# Shaping a minibinder against a Rokubacteria response regulator

The starting design is an 80-residue minibinder for which the model finds no reliable placement on its target, a two-component system response regulator from a Candidatus Rokubacteria bacterium.

Target sequence: MARDIDVATKDPPTVCIVENDASLRRGLVRLVRGHRLTVEAFAWPGQVLRRLQAGQLHCAVLVLDIHLGKMSGFDLHDRLTQMGLSIPTIFMTGRDDTTSRERVRRLCAKAYLVKPFEDAALIGAIRMALKETR

Starting design: QFYNFYFFLLVQKVDPEELDNITFEQFKELVKKYDPGAKKIPEKIMKKYLKEFKEMWKIFKEFPPYKASMKKKKKKKKKQ

This is the structural model for those sequences.
Amino acid sequence: MARDIDVATKDPPTVCIVENDASLRRGLVRLVRGHRLTVEAFAWPGQVLRRLQAGQLHCAVLVLDIHLGKMSGFDLHDRLTQMGLSIPTIFMTGRDDTTSRERVRRLCAKAYLVKPFEDAALIGAIRMALKETR
Amino acid sequence: QFYNFYFFLLVQKVDPEELDNITFEQFKELVKKYDPGAKKIPEKIMKKYLKEFKEMWKIFKEFPPYKASMKKKKKKKKKQ
Repeated sequence: MARDIDVATKDPPTVCIVENDASLRRGLVRLVRGHRLTVEAFAWPGQVLRRLQAGQLHCAVLVLDIHLGKMSGFDLHDRLTQMGLSIPTIFMTGRDDTTSRERVRRLCAKAYLVKPFEDAALIGAIRMALKETR
Repeated sequence: QFYNFYFFLLVQKVDPEELDNITFEQFKELVKKYDPGAKKIPEKIMKKYLKEFKEMWKIFKEFPPYKASMKKKKKKKKKQ
């Protein structure tokens, strides 16, 4: 009884994107929506944090730029973990280095995408991450 | 899961011809080449990753945006 009701109230999964470059952020939104996926995009880590803390947003997948200015994507991920949130995370970077690769691997991230990356790589990573949450 | 990580690591770095019919030994060497920390992964787990890689690659190599980008890379690789 209760299980059937829970299934019936399931919202479509939301892909959350955090990227401070406005042009890239808009392009990523168009790309993800073009593949019939629900997406919310944010320029700043604080925006997504406030929405998640308030229960006003449920991210099924998080697409997260490592370099977000003052707060890194790794810092945001650590903060979400401290809040008890375990969101499948895909990291994006403009700088591929050994330190970033090792940290992404240790965090068990779903993918590590080096800019510029192929559209298919991002969409594939998102779909694979969504399958694992189902 | 480490398999998604290694899948997208290799797809971004390795020519599609090398990924077709990839053997376990070739897969291990490519993974270690692009992620040296992978040398600590047990072979049983690496075999599981290879199986998942092959399943994902069969689908991914047919995505039109990927095929289009590979056509551009082959044209750009034409050297003087």

All structures and outcomes here come from prediction, and none from experiment. Each mutant is built on and compared with the template, meaning the best design so far. Changes always refer to binder residues.

## The binder's N-terminal end and the region before helix 5

The first mutant combines Y3F, Y6K and F63M, and its predicted binding is reduced. Two changes lie in helix 1 and the third in a loop. Neither design settles on the target, so no contact explains the loss.

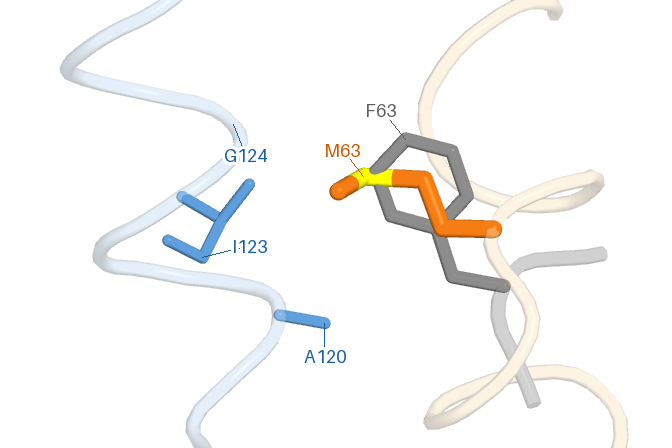
F63M near target A120, I123 and G124, with the old side chain in gray, the new one in orange and target residues in blue. Each close-up shows one of several predicted models, with close polar atoms joined by dashes; the discussion ignores those that don't recur across predictions.

F2R leaves predicted binding unchanged. Exchanging a ring for a positive charge in the N-terminal loop still yields no dependable pose.

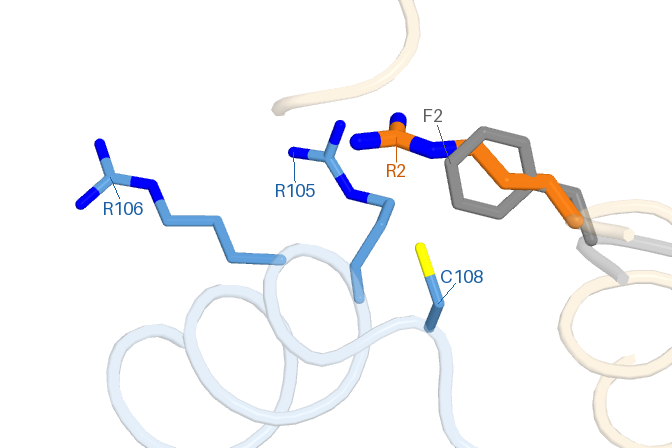
F2R near target R105, R106 and C108.

Y3F alone also makes no appreciable difference to the prediction. The binder remains unplaced without this hydroxyl, and the first mutant's loss probably involves Y6K or F63M.

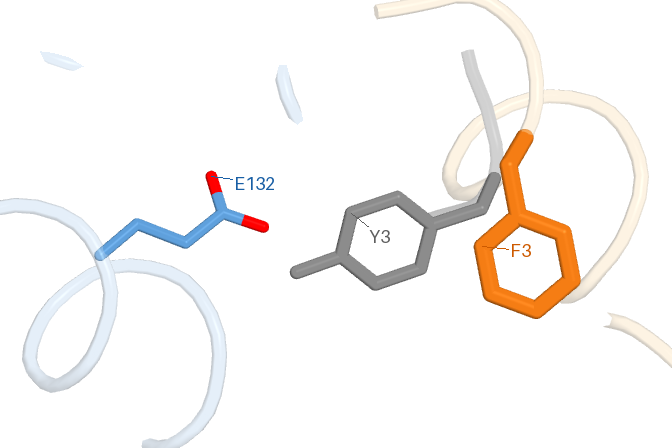
Y3F near target E132.

F5A gives a predicted gain and becomes the template. The binder now has a defined pose, with this helix 1 alanine grazing target V104 and the stretch from A109 to Y112, and forming a backbone hydrogen bond with Y112. A small side chain may let the two backbones approach in this setting.

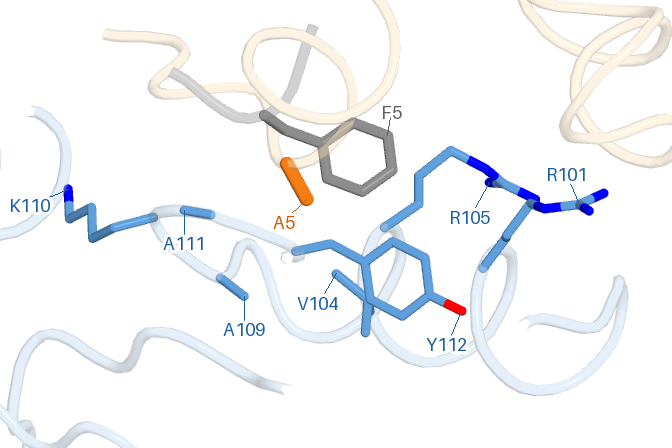
F5A with target R101, V104, R105 and A109 to Y112.

With P65L, in helix 5, predicted binding stays about level. The proline rests on target H35 and A120, while leucine also reaches D119 and I123. Binder D35 loses an unfavorable approach to target E102 as well, but these differences are insufficient for the change to be kept.

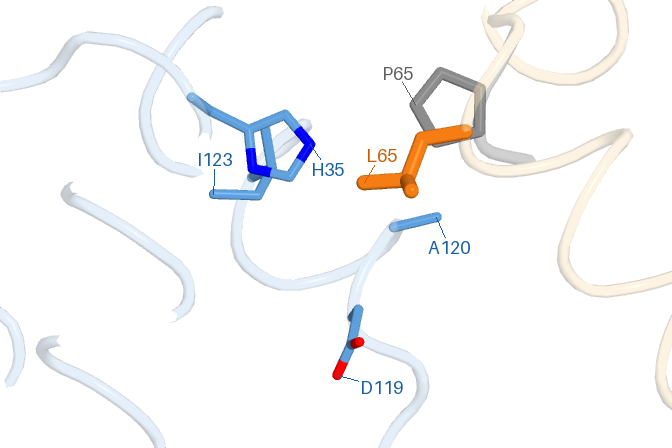
P65L with target H35, D119, A120 and I123.

A5K causes a large predicted loss. The alanine's light contacts give way to an uncertain pose. Lysine is long and charged, and plausibly suits neither the nonpolar surface of target V104 and Y112 nor the nearby positive charges of R105 and K110.

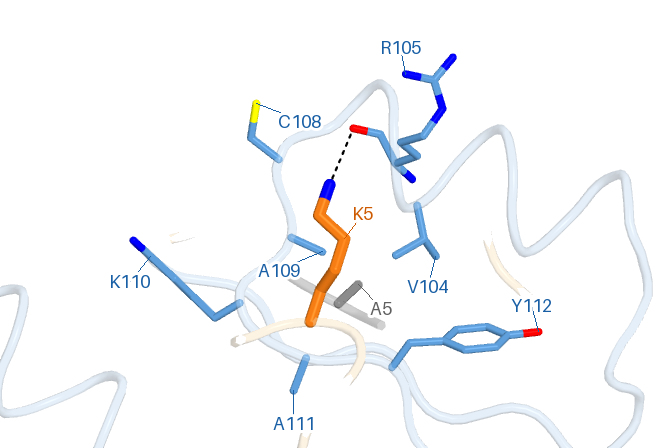
A5K with target V104, R105 and C108 to Y112.

The mutant carrying Y6Q and S69Y is less likely to bind, by the model. In the template, binder Y6 lies against target R101 and R105, and S69 in helix 5 just reaches target E118. The mutant has no reliable pose. Losing a ring that supports the arginines could be responsible, as could added bulk at position 69.

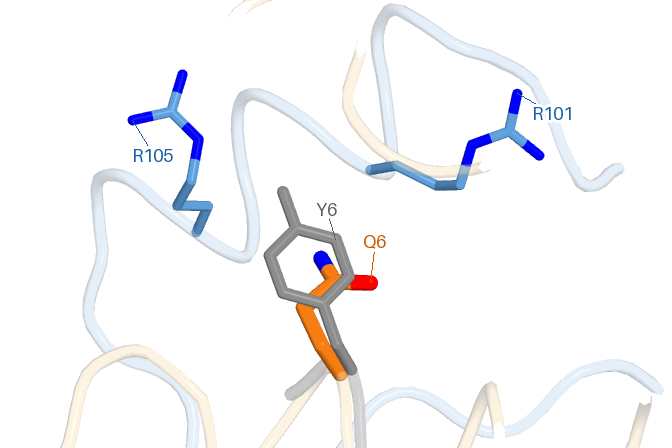
Y6Q with target R101 and R105.

## The target helix from D119 to M128

Together, M56V, F63D and P65L improve predicted binding, and all are carried forward. Valine in helix 4 keeps the methionine's contact with target M128. The loop phenylalanine covers target A120, I123, G124 and R127, whereas aspartate only brushes A120, and L65 now takes up I123. Elsewhere, binder L9 meets target V114, binder K33 and P36 engage target R101, and binder D35 no longer sits close to target E102. Since P65L alone is neutral, the gain probably needs at least one of its companions.

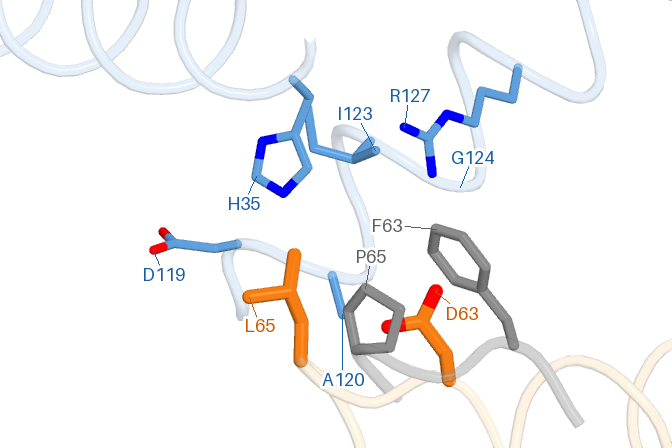
P65L and F63D with target H35, D119, A120, I123, G124 and R127.

## Helix 1 along the target strand

F2Q, N4S and K71A together sharply reduce predicted binding. Position 2 shifts from a faint contact with target R105 to lie on C108. Serine gives up the asparagine's marginal contacts with target K110 and E132, and position 71 has no lasting contact in either design. Binder F8 and D35 gain packing, but A5 and L9 lose their hold on target Y112, and Y6 its hydrogen bond to the target R101 backbone. This suggests that helix 1 is displaced, though no single change can be blamed.

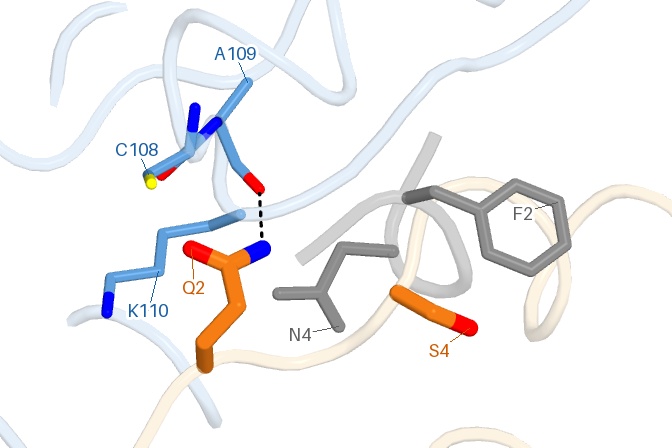
F2Q and N4S with target C108, A109 and K110, with the old binder laid onto the new pose.

Pairing N4S with A5F produces a predicted gain, and this mutant becomes the template. Binder S4 now hydrogen-bonds to the backbone of target K110. The restored F5 lies against target V104, R105 and Y112, and its backbone bonds to K110, where alanine's partner is Y112. Helix 1 appears to reseat: Y3 and Q12 gain bonds to the target backbone at R105 and Y112 respectively, F8 moves from target L113 to A111, and Y6 and L9 give up earlier contacts.

Phenylalanine thus returns in a gain at the position where its removal helped. Its value seems to depend on the rest of the binder, perhaps including the neighboring serine.

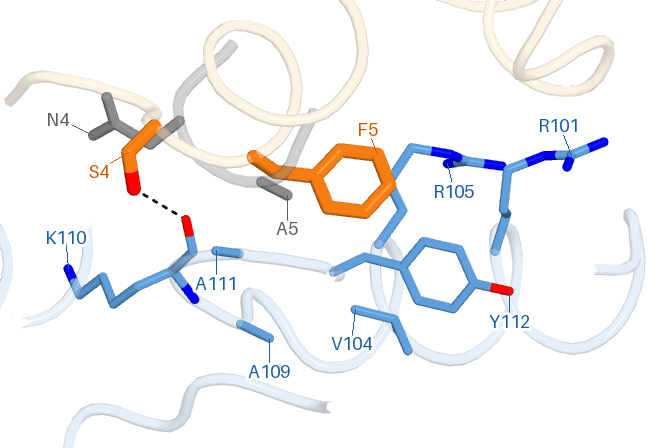
A5F and N4S with target R101, V104, R105 and A109 to Y112.

Y3M, F5Q and Y66F bring a large predicted loss. Methionine lacks the tyrosine's bond to the target R105 backbone and finds no stable partner. Glutamine touches and hydrogen-bonds to target V104 and A109, but gives up the ring's packing on R105 and Y112 and the backbone bond to K110. Position 66 stays on target A120, so the helix 1 changes are the likelier cause.

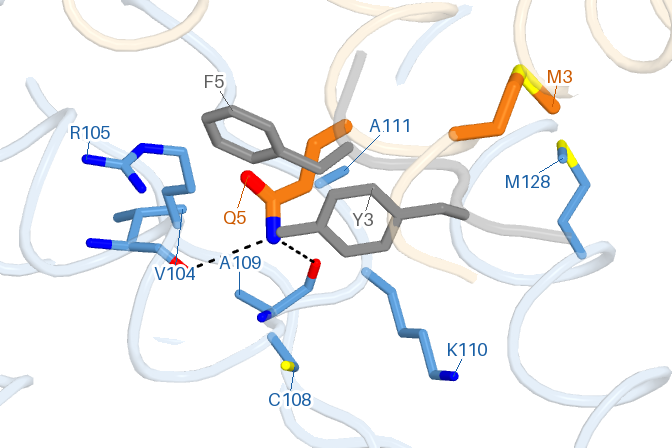
F5Q and Y3M with target V104, R105, C108 to A111 and M128.

By the model, a mutant with F2Y, F8Y and K13S is less likely to bind. Y2 rests on target R105 and C108 instead of skimming M128 and E132, while binder Y3 loses its bond to R105. Y8 keeps the phenylalanine's packing on target A111, A121, G124, A125 and M128, and adds hydrogen bonds to the backbone of G124 and A125. These may not repay the burial of a hydroxyl in a nonpolar site. K13S also removes a salt bridge to target D96, along with an unfavorable approach to R101, so the cause is uncertain.

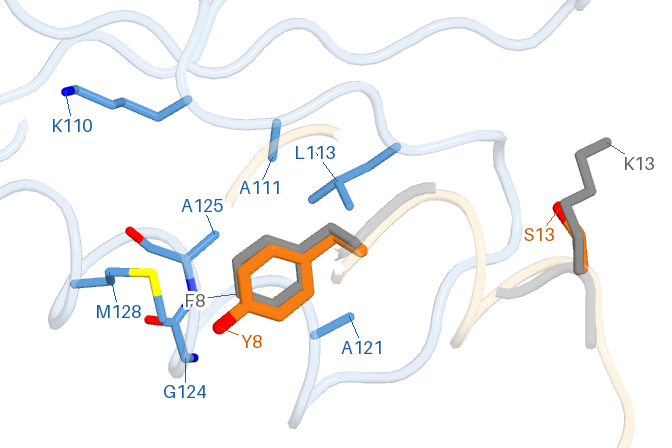
F8Y and K13S with target K110, A111, L113, A121, G124, A125 and M128.

Predicted binding falls steeply with F5D, F8V and P36F. The mutant has no dependable pose, so the packing of both helix 1 rings is lost, as is the contact of binder P36 with target T98. A charge at position 5 and a smaller side chain at position 8 plausibly undo the nonpolar fit, although P36F may contribute.

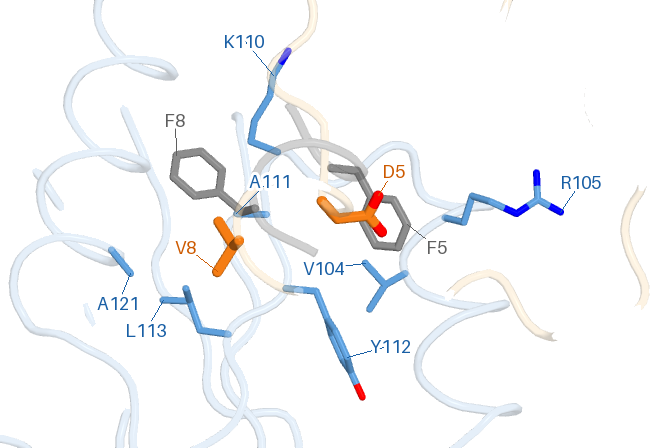
F8V and F5D with target V104, R105, K110 to L113 and A121.

## The rim around target E118 and A120

The combination of F2Q, F60Y and K73R improves predicted binding and is carried forward. Q2 trades the ring's faint contacts for packing on target R105 and a hydrogen bond to its backbone. In helix 4, F60 only rests on target A120, whereas Y60 bonds to its backbone. In helix 5, R73 forms a salt bridge with target E118, which lysine scarcely reaches. Binder Y3 switches its hydrogen bond to target E132, and binder D35 pairs with target R101. Better-matched polar groups may account for the gain, but no change is isolated.

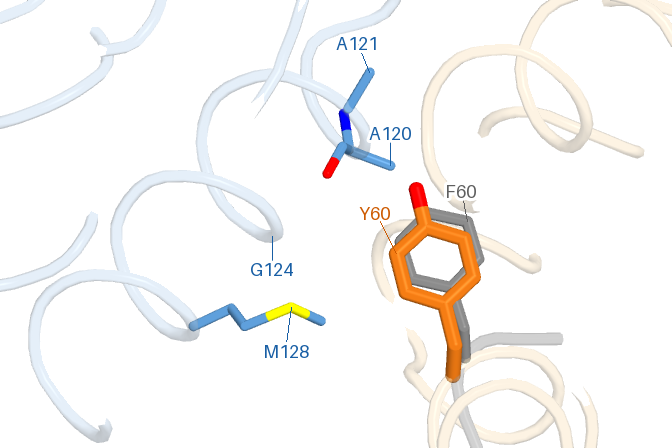
F60Y with target A120, A121, G124 and M128.

S69Q alone gives a predicted loss. Both serine and glutamine lie against target E118, so the contacts do not explain the difference.

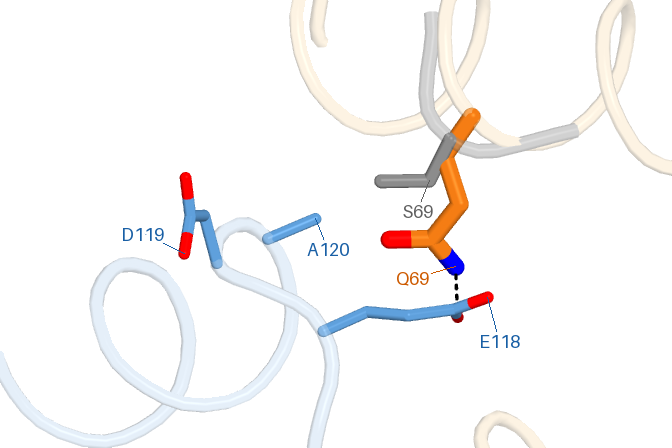
S69Q with target E118, D119 and A120.

Y66S with S69Q also lowers predicted binding. Position 66 only grazes target A120 with either side chain, while Q69 now adds hydrogen bonds to the backbone of target D119 and A120. However, binder Q2, Y3 and F5 lose their bonds to target R105, E132 and K110 respectively. The local additions may come at the expense of helix 1's seating.

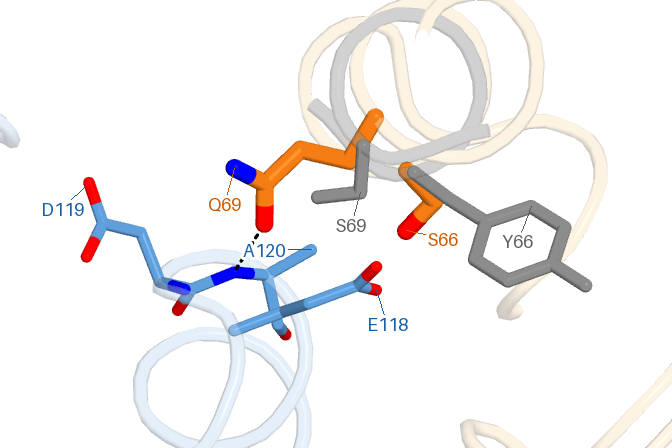
S69Q and Y66S with target E118, D119 and A120.

With Y3F, M46L and S69Q, predicted binding is essentially unchanged, and the template stays. F3 replaces the hydrogen bond to target E132 with packing on M128, and position 46 has no lasting contact either way. Q69 extends to target D119 and bonds to the A120 backbone, while binder D35 loses its salt bridge to target R101. The other changes may offset the cost of S69Q.

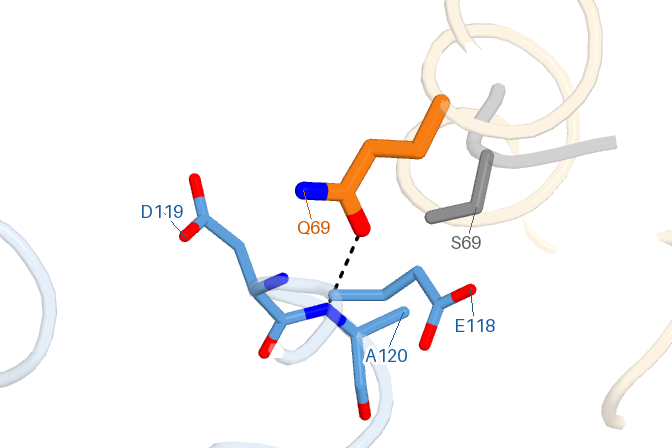
S69Q with target E118, D119 and A120.

## What the target asks of a binder

The best design carries F2Q, N4S, M56V, F60Y, F63D, P65L and K73R. It has a confidently modelled interface and is far more likely to bind than the start, by the model.

Final design: QQYSFYFFLLVQKVDPEELDNITFEQFKELVKKYDPGAKKIPEKIMKKYLKEFKEVWKIYKEDPLYKASMKKRKKKKKKQ

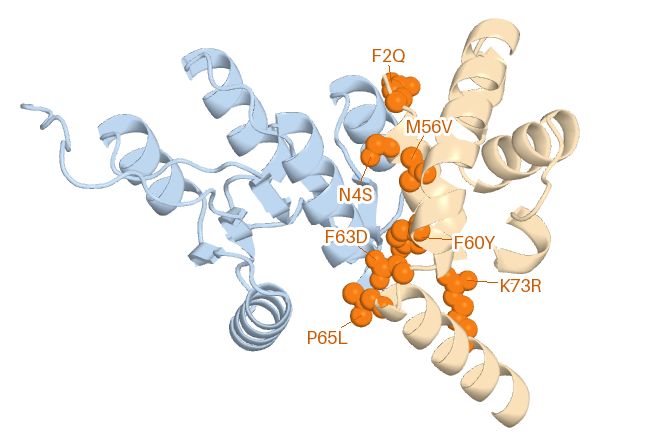
The final complex, with the target in pale blue, the binder in pale orange and side chains that differ from the start as orange spheres.

The predictions favor an interface built on helix 1. Binder F5 covers target V104, R105 and Y112, F8 covers target A111, G124, A125 and M128, and Y6 lies along target R105. Polar side chains at Q2, S4 and Q12 bond to the target backbone at R105, K110 and Y112. Position 5 appears to need a nonpolar residue, with the preferred size depending on the rest of the design.

Further along the binder, the favored design places aliphatic V56 on target M128 and L65 on target H35 and I123, offers the Y60 hydroxyl to the target A120 backbone, and keeps a small serine at position 69. Its charges complement the target's: binder D35 pairs with R101 and R105, D63 with R127, and R73 with E118. Most of these residues are supported only as a group.

The predictions argue most directly against lysine at position 5 and against S69Q on its own. More tentatively, they disfavor other polar residues at position 5, removing the ring at position 6, and replacing F8. Extra hydrogen bonds alone do not ensure a predicted gain, especially when helix 1 loses its existing contacts.